Q: The target is a flavodoxin domain-containing protein from Methanocorpusculum sp.: MLAGIVYESNSGFTKQYAEMLSAAAGIPALPLVEAVSKIPRGSEVFFLGWVCGGKISGLPVAAKRYYVAGAAAVGIVYPHPAVEEELRKANKLSCPLFYLQGGVDPKKLGYFKRKILSMIAQNIERAENKTAADWDLADTLRLGGSYVSQANLEPIISWVKEYESTEEAAE

The starting nanobody is: EVQLVESGGGLVQPGGSLRLSCAASGGTFDRDDWGWFRQAPGKEREFVAAIDRAVGLSAYADSVKGRFTISADNSKNTAYLQMNSLKPEDTAVYYCAKISIDDTLDWGQGTLVTVSS

Predicted starting complex, target first:
Amino acid sequence: MLAGIVYESNSGFTKQYAEMLSAAAGIPALPLVEAVSKIPRGSEVFFLGWVCGGKISGLPVAAKRYYVAGAAAVGIVYPHPAVEEELRKANKLSCPLFYLQGGVDPKKLGYFKRKILSMIAQNIERAENKTAADWDLADTLRLGGSYVSQANLEPIISWVKEYESTEEAAE
Amino acid sequence: EVQLVESGGGLVQPGGSLRLSCAASGGTFDRDDWGWFRQAPGKEREFVAAIDRAVGLSAYADSVKGRFTISADNSKNTAYLQMNSLKPEDTAVYYCAKISIDDTLDWGQGTLVTVSS
């Protein structure tokens, strides 16, 4: 039985997904900093963290304290099977890992950080064999945007509900 | 307060390689981006490379694309700049920076790279 949905968020997109999952599955969502005082050590949790430098933020702290039954990584790049595989290997996960596309909120960024994102977008725009998803990502980096959706979350909602049903039956 | 210390600069022949390091201490680093900049004598400080940690993507100035690679080791609070195929025009003082969400930059002291015969 999952004692909670624990998340580590940067610009709020991971928090938004955690709250949507909480509402759909009926399991409380807490940021990691609150979870350490409210959820007992060794409890089963589902963890969501944002991707930074190929690592899932907050995961080492959560994995040391809890049984992480499943995890989601929130990043900006277009979903691809290789992304999940690379993240699983880089974060040494043995549990199921899901990848969710988050977003960019320019109101939380200063001028210079926005300039860096514009340079990243330019690199994408200059690449050969660009897809529609590449153009969309470049636009999002320049202008901001959100990929948060219920549809992206549905595989996780289904997994969580199946996990809870299996745990309940085993008792 | 953030403190940044660059290392790895030196004299190298054209076509050679150097790896710069930037170790960060003090302050909070979990949301700040890494950047590398350079300043040649008599020139303005210019952007070289950055890694946006929130997005997880890197950007490079056109003059170094394909030759330089920015990376980071979060466990060591350290960023790196691998510089290959160095040219005389790469001669500059190289600065690393931590770039805060509010446009505050924290700079290192710089490390001199000289590319000369």

A: Every structure and change in binding described here is computed rather than measured.

Q: Numbering each chain sequentially, is predicted binding up, down or flat after the binder substitutions G56->Y and S100->D?

A: Down, so the start remains the parent sequence. Neither G56 in CDR2 nor S100 in CDR3 has a stable contact with the target, and the mutant cannot be placed reliably. The contacts don't reveal which substitution is responsible.

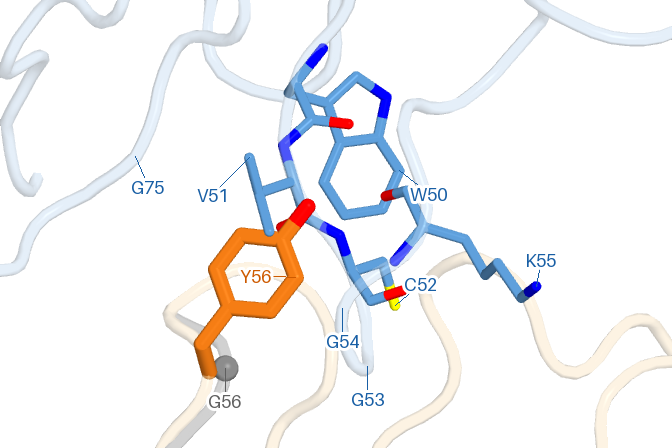
G56->Y is overlaid on the earlier pose, with the old residue gray, the new orange, and target residues including W50, C52 and K55 blue. Only one of the repeated predictions is pictured each time, with dashes for its possible hydrogen bonds; the discussion ignores those that don't recur across predictions.

Q: Is modelled binding tighter or looser after D52->N and A54->M, both in CDR2?

A: Neither, really, and the pair is dropped. N52 lies against target L117 as aspartate does, while M54 reaches target N10 where alanine only grazes target W50, V51 and C52. Elsewhere, binder Y60 and I99 gain contacts and I101 loses some.

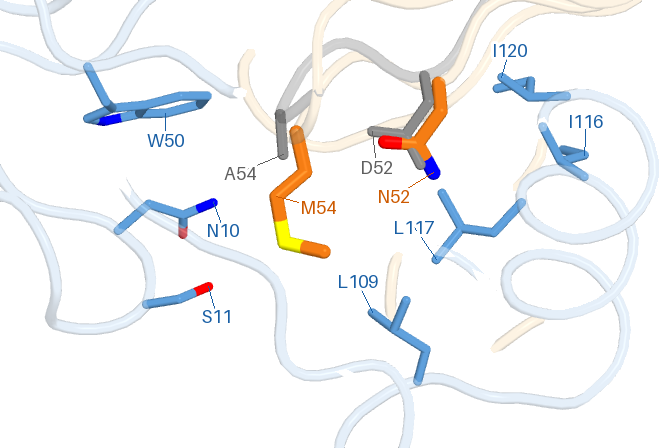
D52->N and A54->M appear with target N10, W50 and L117.

Q: Say whether D52->N alone raises predicted binding.

A: It does, and this mutant becomes the parent sequence. N52 still rests on target L117. The backbone of binder Y60 gains a hydrogen bond to target N123, and binder I99 meets target K113, while binder I101 lets go of target L109 and G110. A neutral amide probably suits the neighboring leucine better than a charge does. In the previous mutant, A54->M apparently offsets this benefit.

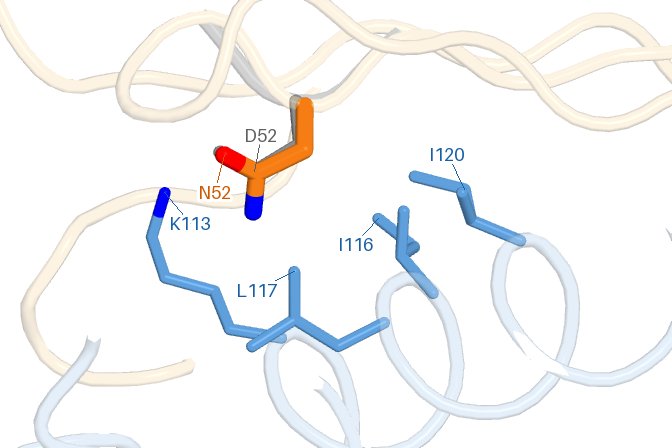
D52->N is shown among target K113, I116, L117 and I120.

Q: Is D103->Y in CDR3 expected to be tolerated without loss of affinity?

A: No, predicted affinity falls steeply, so D103 stays. It nestles against target G110, Y111 and F112, hydrogen bonding to the backbone of the latter two. Aspartate suits the exposed amides at the start of a helix, and bulky tyrosine probably cannot fill that role. No dependable complex emerges for the mutant.

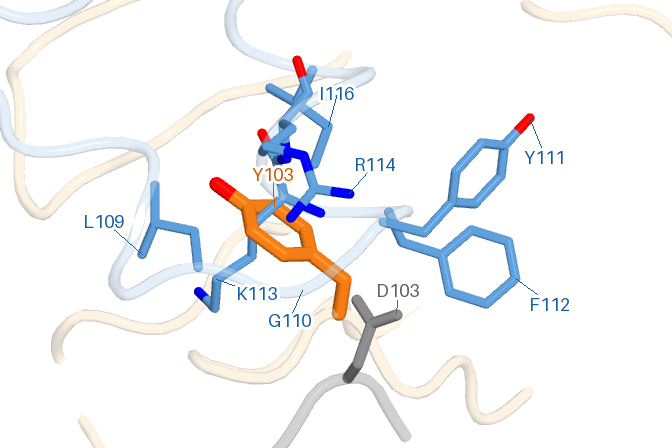
D103->Y is overlaid on the earlier pose beside target G110, Y111 and F112.

Q: Does D33->A in CDR1 weaken the modelled interaction?

A: Yes, severely, and it is discarded. D33 forms a salt bridge with target K113 and touches target I116. Alanine cannot pair with lysine, which may be why the mutant has no convincing placement.

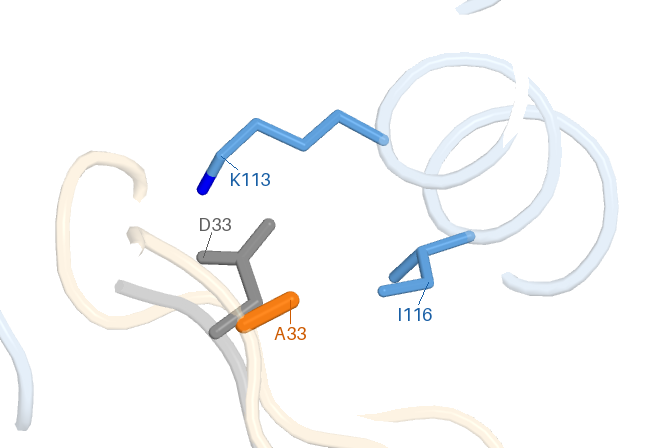
D33->A is laid onto the earlier pose near target K113 and I116.

Q: True or false: D33->S would outperform the parent sequence in predicted binding.

A: False, it would fall far short, so D33 remains. Again the bound arrangement is uncertain. Serine is polar but short and uncharged, suggesting that polarity alone cannot replace the carboxylate facing target K113.

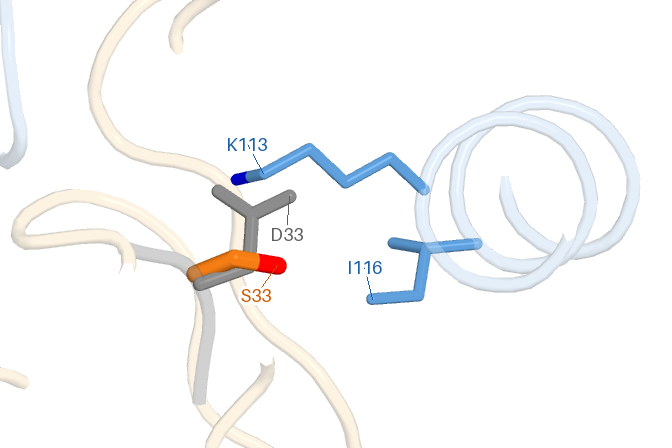
D33->S is laid onto the earlier pose near target K113 and I116.

Q: Up, down or flat: computed binding after A54->Y with I99->D?

A: Far down, and neither is kept. A54 only brushes target N10, W50 and V51, whereas I99 in CDR3 sits against target F112, K113 and I116. A charge in that largely hydrophobic patch could be costly, but tyrosine might also crowd its site. The mutant yields no trustworthy structure, and the effects cannot be separated.

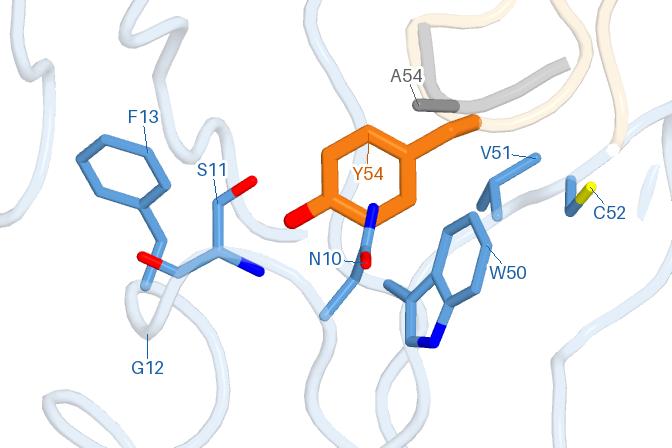
A54->Y is superimposed on the earlier pose by target N10, W50, V51 and C52.

Q: Is binding predicted to be tighter or looser after A54->R?

A: Much looser, leaving the parent sequence unchanged. Alanine fits at the edge of target N10, W50 and V51. Arginine's length or charge may be hard to accommodate there, though its contacts cannot be assigned with confidence.

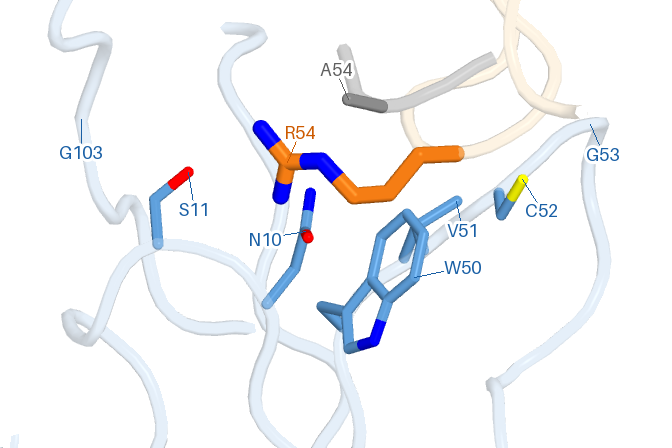
A54->R is superimposed on the earlier pose by target N10, W50 and V51.

Q: Say whether D30->N with A59->D raises modelled binding.

A: It doesn't; it lowers it sharply, and both are dropped. D30 in CDR1 only skims target W50 and C52, while A59 in CDR2 tucks against target M119 and I120. Aspartate beside those nonpolar helix residues is the likelier problem, but neither substitution is isolated and the mutant's placement is unresolved.

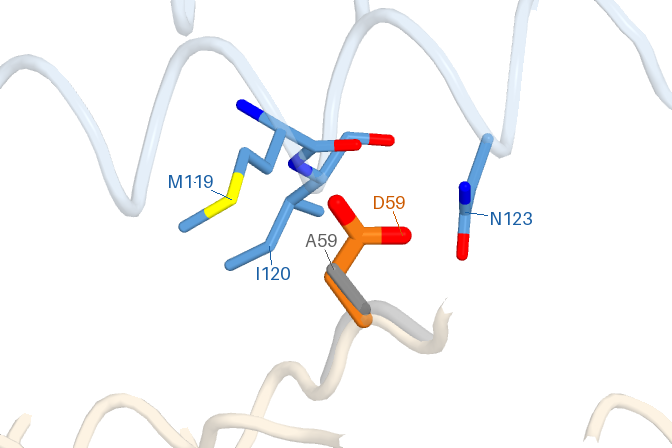
A59->D is overlaid on the earlier pose with target M119, I120 and N123.

Q: Is V55->Y in CDR2 tolerated without loss of predicted affinity?

A: No, affinity is expected to drop, so V55 stays. Valine contacts target I76, L117 and L141. Tyrosine keeps I76 and L117 but exchanges L141 for target V104. This hydrophobic patch seems to suit compact valine better than a long ring ending in a hydroxyl.

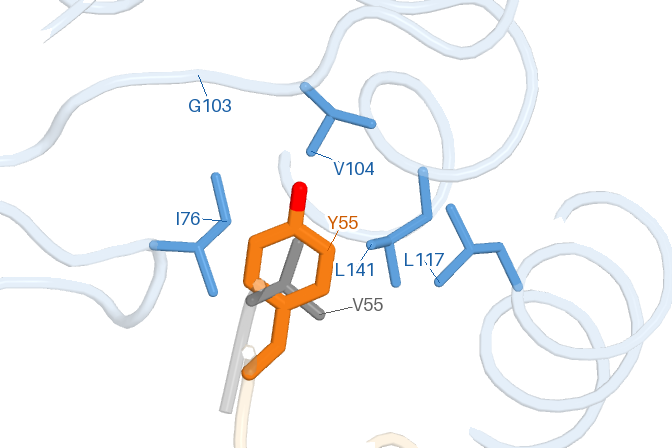
V55->Y is shown with target I76, V104, L117 and L141.

Q: Do R31->H and R53->V together weaken the computed interaction?

A: Yes, greatly, and both arginines are retained. R31 in CDR1 hydrogen bonds to target N10 and, through its backbone, to target K113. R53 in CDR2 leans on target C52 and shares a backbone hydrogen bond with target G53. Lost reach or charge at either position could matter, but the mutant gives no reliable complex to inspect.

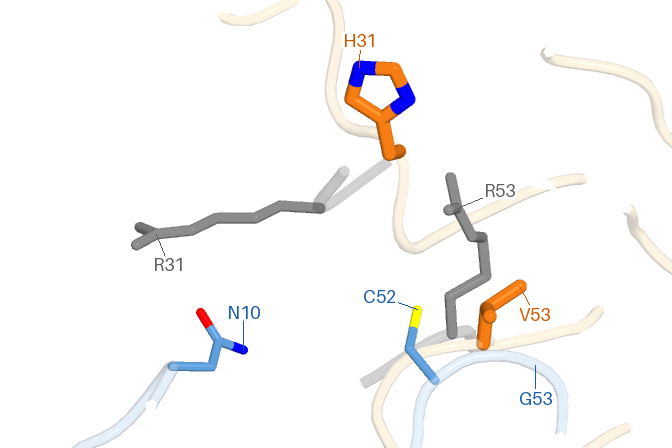
R31->H and R53->V are laid onto the earlier pose beside target N10, C52 and G53.

Q: True or false: I101->E in CDR3 would beat the parent sequence in modelled binding.

A: True, it would, and it becomes the new parent sequence. Isoleucine and glutamate both make only glancing contact with target K113, so the contacts don't explain the gain. Longer-range attraction to that lysine is one possibility.

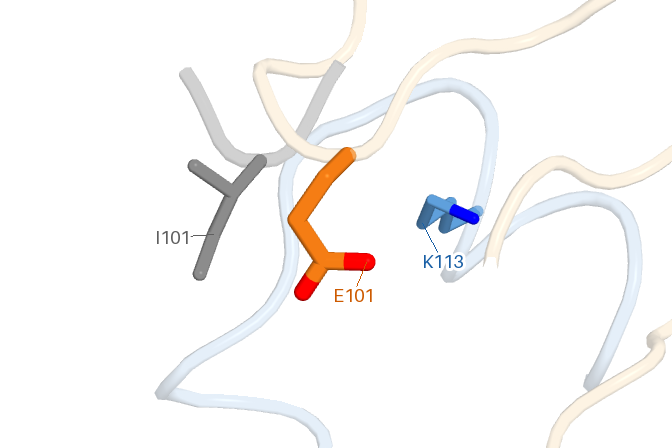
I101->E appears beside target K113.

Q: Up, down or flat: predicted binding after D30->E with A54->M?

A: Up, and both enter the parent sequence. E30 settles against target C52, and M54 against target N10, W50 and C52, where the shorter side chains hardly reach the surface. Binder V55 loses touch with target L117. The added packing plausibly helps, but neither substitution can take sole credit, particularly as A54->M brings no benefit in its earlier pairing.

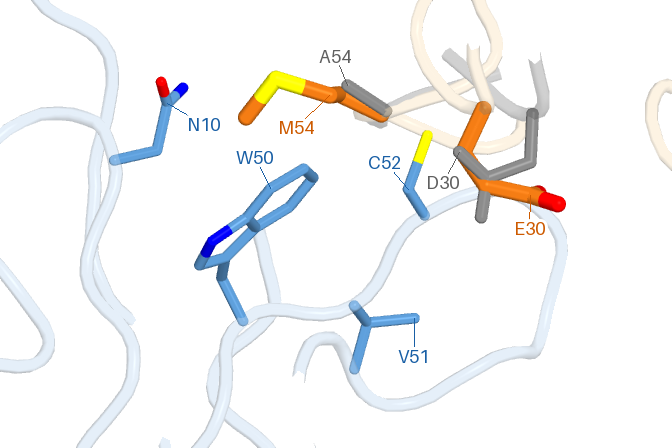
D30->E and A54->M are shown with target N10, W50, V51 and C52.

Q: Tighter or looser computed binding after A59->G?

A: Looser, so A59 stays. Without the methyl group, firm contact with target M119 and I120 fades to a light touch. Binder F47 gains contacts along that helix, but binder R31 loses its hydrogen bonds to target N10 and K113, and binder L57 leaves target V77. The methyl may help seat the whole nanobody.

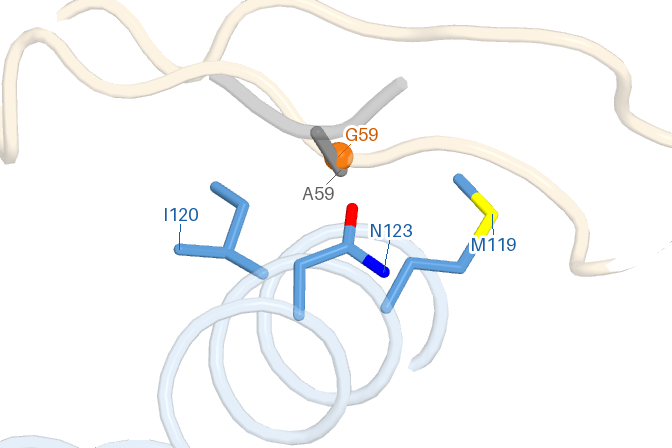
A59->G appears with target M119, I120 and N123.

Q: Say whether E30->D with R53->E raises predicted binding.

A: It doesn't; it lowers it, and the parent sequence stands. D30 scarcely reaches target C52, while E53 preserves the backbone bond to target G53 and binder V55 regains target L117. Either the shortening at 30 or the charge reversal at 53 could account for the decline.

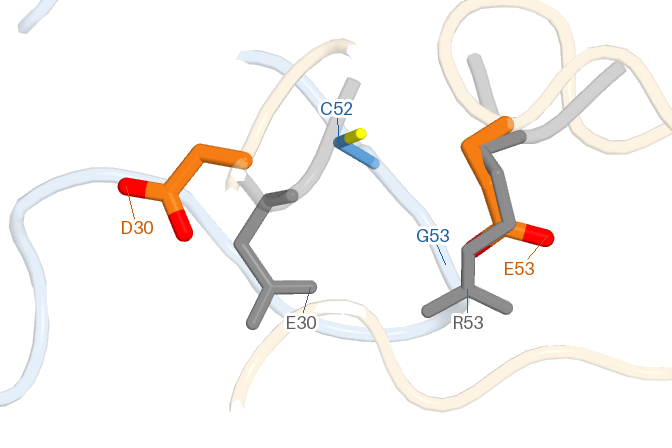
E30->D and R53->E are shown near target C52 and G53.

Q: Does D33->S with V55->I weaken the modelled interaction?

A: Yes, drastically, and neither is adopted. The mutant has no credible bound arrangement. D33->S removes the charge partner of target K113 and is very damaging by itself, so this says little about isoleucine replacing valine against target I76 and L141.

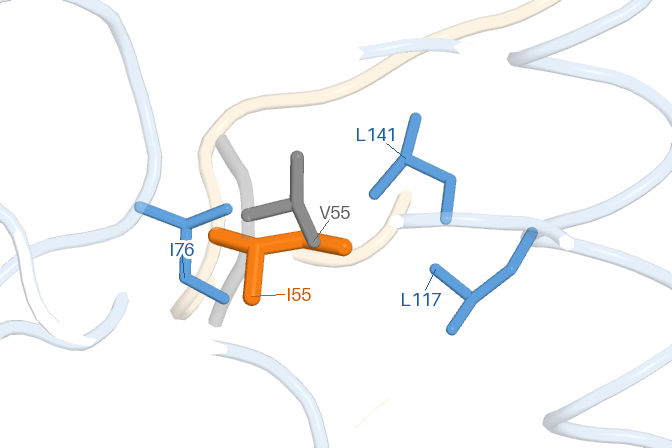
V55->I is overlaid on the earlier pose among target I76, L117 and L141.

Q: Which design comes out best overall?

A: The one carrying D30->E, D52->N, A54->M and I101->E, which has a confidently modelled interface and is predicted to bind far better than the start: EVQLVESGGGLVQPGGSLRLSCAASGGTFERDDWGWFRQAPGKEREFVAAINRMVGLSAYADSVKGRFTISADNSKNTAYLQMNSLKPEDTAVYYCAKISEDDTLDWGQGTLVTVSS

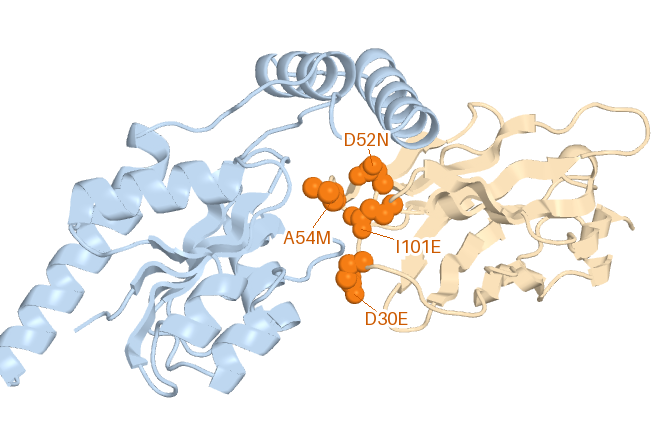
The final complex shows the target in pale blue and the binder in pale orange, with the substituted side chains as orange spheres.

Q: What does this target want from a binder?

A: The predictions favor aspartates at binder positions 33 and 103, the first pairing with target K113 and the second gripping the target backbone from Y111 to K113. They also favor nonpolar cover for the target's helical face: binder I99 and L105 on target F112, A59 on target M119 and I120, and compact V55 against nearby target I76 and L141.

Around that core, they prefer neutral asparagine at binder 52, glutamate at 101, and the longer E30 and M54 together by target C52, with binder R31 and R53 retained. They disfavor removing the charge at binder 33, tyrosine at 55 or 103, arginine at 54 and glycine at 59. Aspartate at 59 or 99 also looks risky, though that evidence comes only from paired substitutions.